Swaps in a minibinder against a Bacillota ABC transporter ATP-binding protein

The surface covered by this 75-residue helical binder combined a short, arginine-rich helix near the target's N-terminus with neighbouring strands and loops bearing aromatic and basic side chains. The target was an ABC transporter ATP-binding protein from Bacillota, possibly just one domain of it. All structures and effects on binding here came from prediction, and none was measured.

Target sequence: MRRNRLAERYYTDRARISRTEDYETTYGETRLQPDLLIYDGVPCRISQKVLAVNGQTETTNRIAYETKLFLSSQYKIKQGDKIAVTRGLSTRLYTAGEPFLYADHQEISLQRKDNA

Starting binder: SYDISKAQVQAMMQDLRAEYKAMKSAEELAEYIKEVKLLGYIIYKTAQSEEIKAYIVKNFRELMAEMLKKLKELQ

In silico complex, binder last:
Amino acid sequence: MRRNRLAERYYTDRARISRTEDYETTYGETRLQPDLLIYDGVPCRISQKVLAVNGQTETTNRIAYETKLFLSSQYKIKQGDKIAVTRGLSTRLYTAGEPFLYADHQEISLQRKDNA
Amino acid sequence: SYDISKAQVQAMMQDLRAEYKAMKSAEELAEYIKEVKLLGYIIYKTAQSEEIKAYIVKNFRELMAEMLKKLKELQ
């Protein structure tokens, strides 16, 4: 059943995943349910890496980050899912990119949810 | 701030060593080796600095060599 038990010891972060989905009313109408909770308490590991800055421009050098989520492939995550990742007392909200699935785990690019 | 430290790698190696050394069957150890490979891959992929990545590779290579030696002895 589980194929990566040891790796899950490293998954010390927790994710709450929600999604907007269609549902059908008792009258047969299709409606949207915003922020439907899909999974809660998902063991995971968030990773953030500094990306290299290319060359000179008329602007100053910019530092960009790559944020990825590592978790078991048993969870069916979709691009656009809202993912709240908690480490200790800190929680941050992200939007899921397209998952990259491996046999026993998946890697998901995360974009910070921002109000611009 | 999300990067694993050398101290955390060392603590992990201590736990992994204690566990594999307690195993008495080749089948159990072989399955454990597969799990350690996946763990090492994930930690390597999540590490940021080249220094930490190199440290992870060194420690997991040493641990892997130890476990493969024991596996041969149990067979």
């Amino acid at each position: 059943m589980r194929r990566n038990r040891l790796a899950e010891r490293y998954y010390t972060d927790r994710a709450r995943i929600s999604r907007t989905e269609d549902y059908e009313t008792t009258y047969g109408e299709t409606r949207l349910q915003p922020d439907l909770l899909i999974y809660d308490g998902v063991p995971c590991r968030i990773s953030q890496k500094v990306l290299a800055v290319n060359g000179q421009t008329e602007t100053t050098n910019r530092i960009a980050y790559e944020t990825k989520l590592f978790l078991s492939s048993q969870y069916k995550i979709k691009q656009g899912d809202k993912i709240a990742v908690t480490r200790g007392l800190s929680t941050r909200l992200y939007t899921a990119g397209e998952p990259f699935l491996y046999a026993d785990h998946q890697e998901i690019s995360l974009q910070r949810k921002d109000n611009a | 701030s999300y990067d694993i430290s050398k101290a955390q790698v060392q603590a992990m190696m201590q736990d992994l060593r204690a566990e594999y050394k307690a195993m008495k069957s080749a089948e159990e150890l072989a399955e454990y080796i597969k799990e350690v490979k996946l763990l090492g891959y994930i930690i390597y992929k999540t590490a940021q600095s080249e220094e930490i990545k190199a440290y992870i590779v060194k420690n997991f290579r040493e641990l892997m060599a130890e476990m493969l030696k024991k596996l041969k002895e149990l067979q």

The binder's second helix made most of the contacts, running from target Leu6 past Tyr10 and His105 to Phe70. Each trial was built on the best design so far, the parent, and compared with it.

1. Ser1Val/Met12Trp/Leu16Glu replaced a serine with no steady contact, a methionine that grazed target Tyr10 and a leucine resting on target Leu6. The swaps produced weaker predicted binding. Val1 only brushed the target, Trp12 found no stable partner, and Glu16 scarcely reached Leu6, which also lost contact with binder Tyr32 and Glu35. Putting a charge into that nonpolar cluster was a plausible cause, though no swap was tested alone.

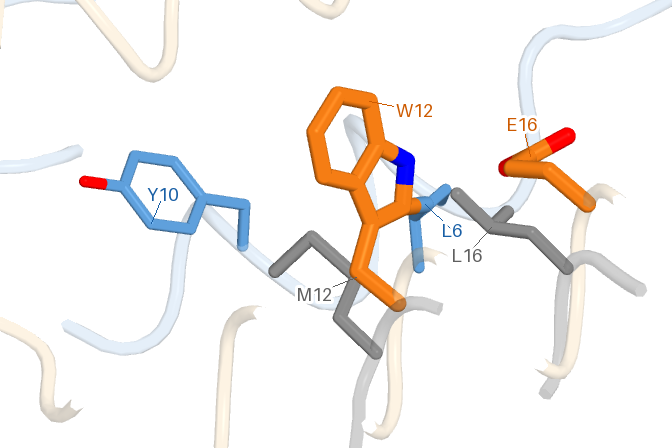
Leu16Glu and Met12Trp near target Leu6 and Tyr10, with old side chains gray, new ones orange and target residues blue. These views use one predicted model apiece and draw its polar contacts as dashes; the description keeps to bonds found in a majority of the models.

2. Glu19Phe removed a first-helix carboxylate that formed a salt bridge with target Arg9. Modelled affinity went down. The ring lay against Arg9, but that packing apparently could not make up for the lost charge pairing.

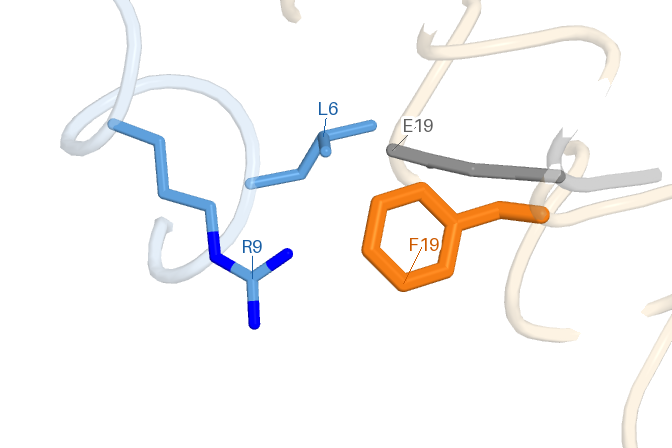
Glu19Phe with target Leu6 and Arg9.

3. Glu35Gln neutralized a second-helix residue that paired with target Arg5, hydrogen-bonded to the backbone of target Leu6 and packed against that leucine. The predicted interface was about as good as the parent's. Gln35 lay against target Asn4 and Leu6 without either polar bond, suggesting that the charge was dispensable if the side chain kept its shape.

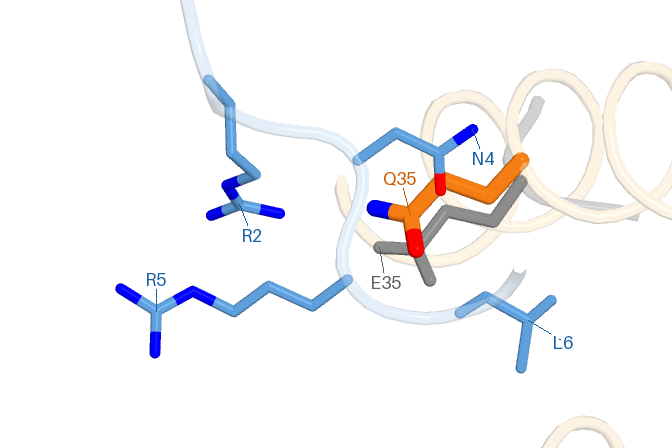
Glu35Gln with target Arg2, Asn4, Arg5 and Leu6.

4. Glu35Val/Ile43Arg/Ala47Val changed the same glutamate, an isoleucine packed on target Tyr10 and a loop alanine that skimmed target Lys49. Computationally, this binder compared very unfavorably with the parent. It could not be placed reliably, so there were no contacts to read. An arginine at a nonpolar contact, on an already basic surface, may have contributed, but the swaps could not be separated.

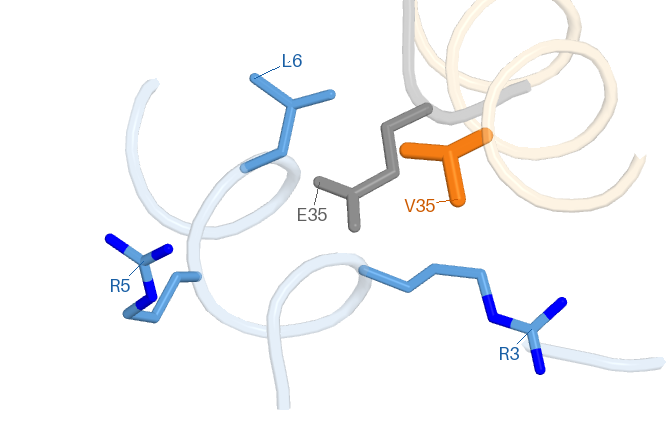
Glu35Val with target Arg3, Arg5 and Leu6.

5. Glu35Val was then tried alone, again replacing the partner of target Arg5 and Leu6. It produced looser predicted binding. Val35 touched target Arg3 and Leu6, while binder Leu39 lost its hold on Leu6. Since glutamine had been tolerated, shape seemed a likelier culprit than lost charge. The drop was smaller than in trial 4, implicating the other swaps there too.

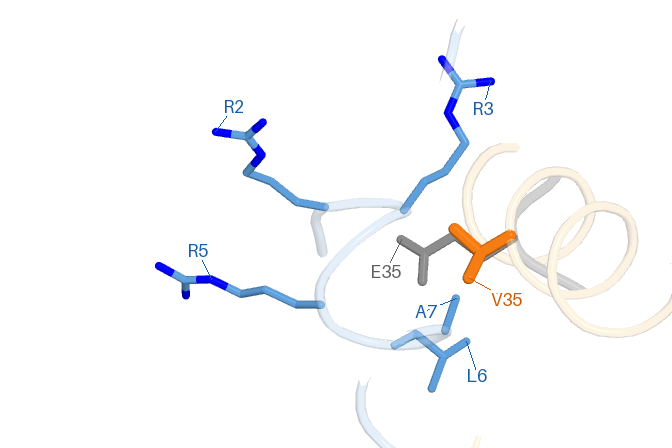
Glu35Val with target Arg2, Arg3, Arg5, Leu6 and Ala7.

6. Ile42Gly removed a mid-helix side chain nestled among target Tyr10, Tyr11 and His105. Computed binding strength seemed far lower than the parent's, and no dependable binding mode emerged. Glycine presumably left a hole among the three rings, and may also have loosened the helix.

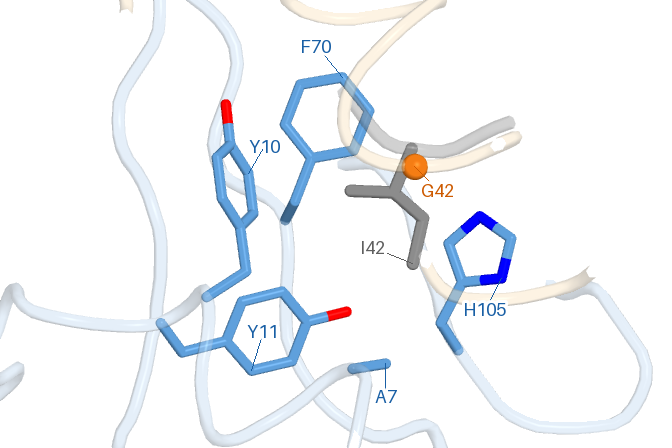
Ile42Gly with target Ala7, Tyr10, Tyr11, Phe70 and His105.

7. Glu35Thr put a small polar residue in place of the glutamate that met target Arg5 and Leu6. The predicted result was weaker binding. Like valine, threonine packed against target Arg3 and Leu6, and its hydroxyl made no replacement bond. Polarity alone was apparently not enough.

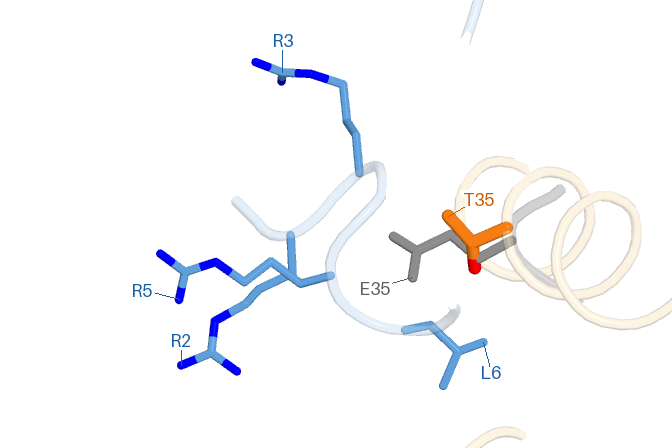
Glu35Thr with target Arg2, Arg3, Arg5 and Leu6.

8. Glu35Ile offered a larger hydrophobic side chain at the same contact with target Arg5 and Leu6. Predicted affinity fell sharply. Ile35 also touched target Arg3 and Leu6, so the contacts did not explain the steeper fall. Valine, threonine and isoleucine all branch at the beta carbon, which probably suited this helical site less well than the flexible stems of glutamate and glutamine.

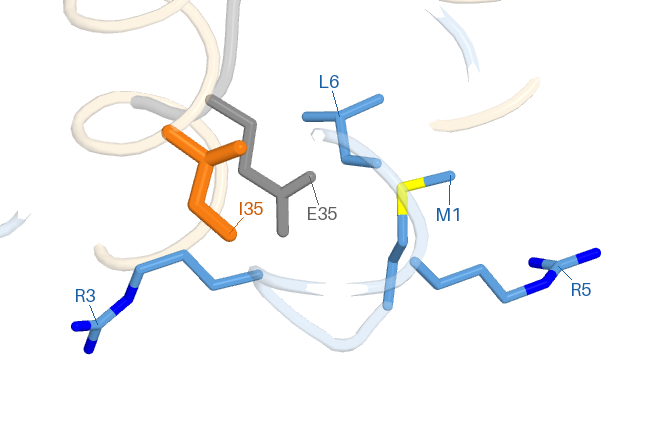
Glu35Ile with target Met1, Arg3, Arg5 and Leu6.

9. Glu19Asp shortened the side chain paired with target Arg9 by one methylene. The modelled interface was better than the parent's, and this design became the new parent. Asp19 kept the same salt bridge, so the contacts gave no clear reason. Perhaps the shorter acid held the pair with less loss of flexibility.

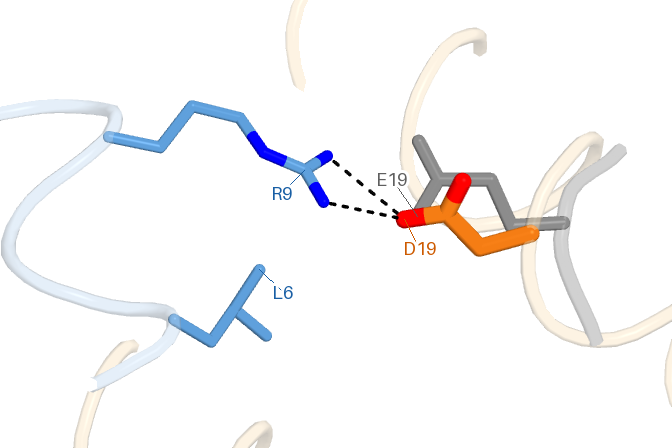
Glu19Asp with target Leu6 and Arg9.

10. Leu38Asn/Lys45Met/Thr46Ser altered three second-helix residues. In the current parent, Leu38 packed on target Asp104 and His105, and Lys45 lay on target Phe70, near the like charge of target Lys68. Thr46 hydrogen-bonded to target Arg45 and packed against it, Ser47 and Phe70. Computationally, the variant bound less well than the parent. Asn38 hardly reached its partners, Met45 stayed on Phe70, and Ser46 kept only the Arg45 contacts. Thinner packing or the loss of the lysine's charge could have outweighed any relief of repulsion.

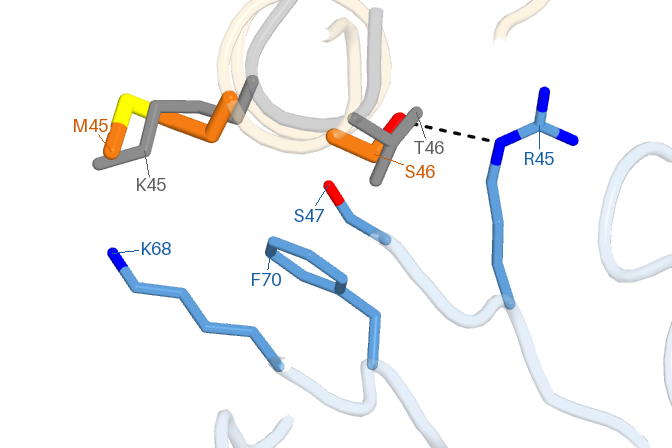
Thr46Ser and Lys45Met with target Arg45, Ser47, Lys68 and Phe70.

11. Thr46Ser alone took a methyl group from the residue touching target Arg45, Ser47 and Phe70. It produced roughly equivalent predicted binding, and the parent stayed. Ser46 retained the Arg45 hydrogen bond and the Phe70 contact, while binder Lys45 gained a salt bridge to target Glu107. The methyl seemed expendable, which pointed to the other two swaps in trial 10.

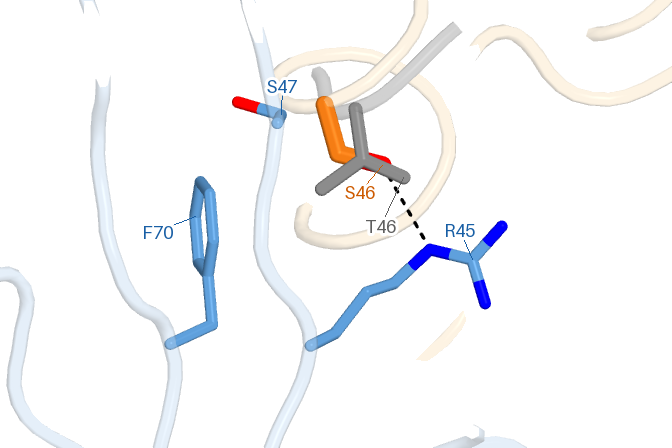
Thr46Ser with target Arg45, Ser47 and Phe70.

12. Tyr41Phe/Thr46Ser/Gln48Glu combined that swap, at the Arg45 and Phe70 contact, with two others. Binder Tyr41 had packed on target His105 and hydrogen-bonded to target Glu107, and binder Gln48, in a loop, had just grazed the target's own Gln48. Computed binding strength seemed higher, and all three swaps were carried forward. Phe41 contacted target Tyr102 and His105, Ser46 added a backbone hydrogen bond to target Ser47, and Glu48 packed on target Gln48 and bonded to its backbone. Binder Lys45 again paired with Glu107, although Leu38 lost target Asp104 and Ile42 lost target Tyr11. With serine neutral alone, the gain probably involved the added aromatic packing, the new acid or both.

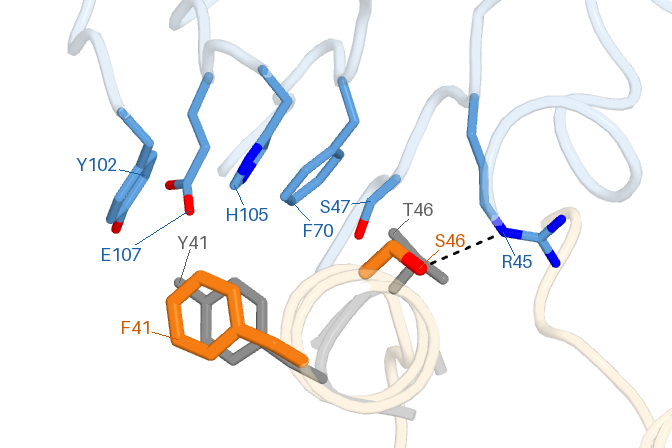
Thr46Ser and Tyr41Phe with target Arg45, Ser47, Phe70, Tyr102, His105 and Glu107.

13. Ser1Lys placed a positive side chain at the binder's N-terminus, where serine had no lasting contact. It gave weaker predicted binding. Lys1 brushed target Arg87, and binder Tyr2 lost its backbone hydrogen bond to that arginine. Repulsion may have displaced the tail.

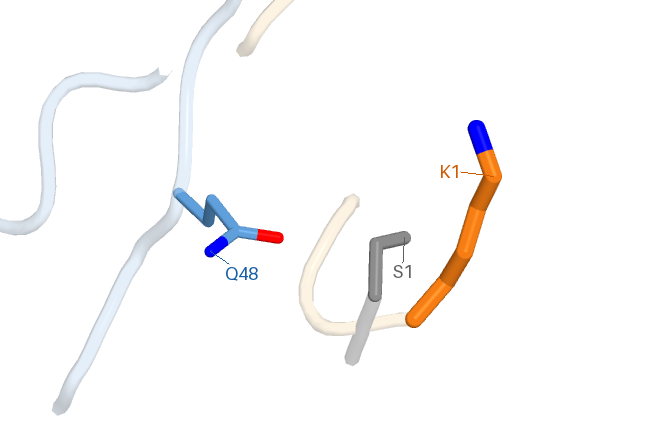
Ser1Lys with target Gln48.

14. Leu39Tyr/Ser46Gln/Glu48Gln changed a leucine seated on target Leu6, Ala7 and Tyr10, the serine against target Arg45, Ser47 and Phe70, and the glutamate bonded to target Gln48. Modelled affinity dropped steeply, and the binder's position became uncertain. Glutamine at 48 had been accommodated in earlier parents, so crowding at 39 or 46 was the likelier explanation, though neither was isolated.

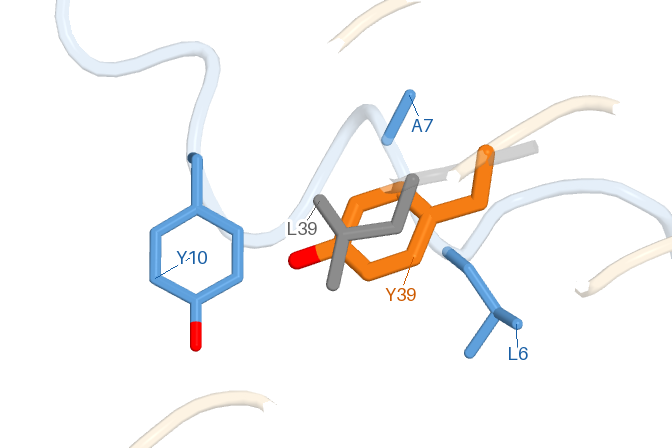
Leu39Tyr with target Leu6, Ala7 and Tyr10.

15. Ile43Met replaced an isoleucine that, in this parent, packed against target Arg45. The predicted interface improved, and the swap was kept. Met43 lay on target Tyr10, binder Ile4 joined it there, binder Met12 reached target Arg9, and binder Tyr2 gained a backbone hydrogen bond to Arg45. Binder Leu39 gave up target Ala7, and Ser46 lost its Arg45 bond. The flexible methionine probably let the binder's N-terminal region settle closer around the tyrosine.

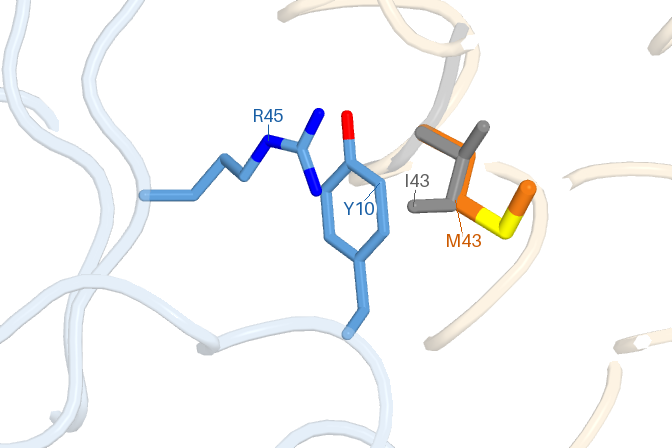
Ile43Met with target Tyr10 and Arg45.

16. Glu31Asp/Leu38Asn/Phe41Tyr changed a glutamate with no regular partner, the leucine now back on target Asp104, and the phenylalanine on target Tyr102 and His105. Computationally, it bound comparably to the parent and was not kept. Asp31 stayed free, Asn38 made only glancing contacts, and Tyr41 kept His105 alone. Binder Ile42 lost target Phe70, but binder Lys45 moved away from target Lys68, hydrogen-bonded to His105 and packed on Glu107. These shifts may have cancelled out. The tolerance of Asn38 here cast more suspicion on Lys45Met in trial 10, without settling it.

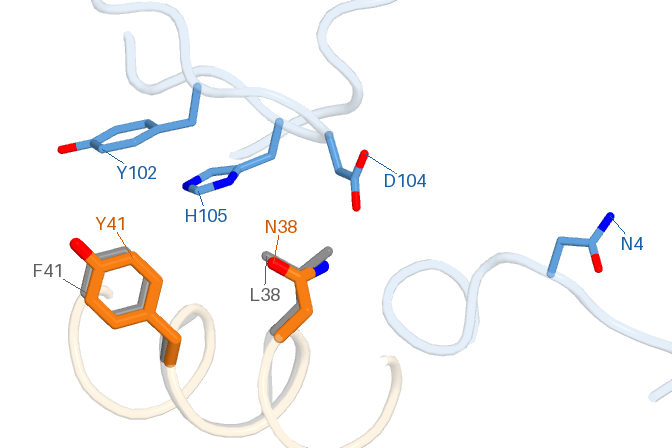
Leu38Asn and Phe41Tyr with target Asn4, Tyr102, Asp104 and His105.

The best design was that of trial 15, carrying Glu19Asp/Tyr41Phe/Ile43Met/Thr46Ser/Gln48Glu. Its interface was modelled with confidence, and it was predicted to bind far better than the starting binder.

Final binder: SYDISKAQVQAMMQDLRADYKAMKSAEELAEYIKEVKLLGFIMYKSAESEEIKAYIVKNFRELMAEMLKKLKELQ

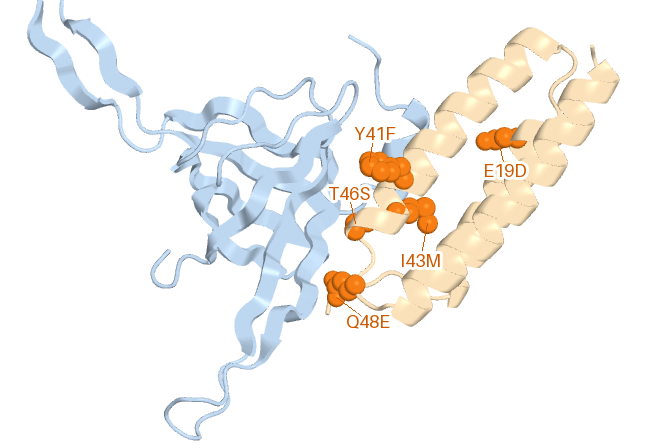
The final complex, with the target pale blue, the binder pale orange and side chains that differ from the start shown as orange spheres.

For this target, the predictions favored a nonpolar core with well-placed charges around it. Binder Leu16, Tyr32 and Leu39 covered target Leu6, while Leu39, Ile42 and Met43 gathered on target Tyr10, helped by Ile4 and Met12. Ile42 also reached target Tyr11, Phe70 and His105, and its side chain appeared essential. Around this core, the models preferred an acid at 19 for target Arg9, ideally aspartate, glutamate or glutamine at 35, and a small hydroxyl residue at 46. The best design also had an aromatic ring at 41 against target His105, lysine at 45 near target Glu107, and glutamate at 48 on the target backbone, though their separate contributions were unresolved.

The single swaps argued against beta-branching at 35, glycine at 42, phenylalanine at 19 and lysine at 1. More tentatively, since these came only in combinations, the predictions disfavored charges at 16 or 43 and larger side chains at 39 or 46.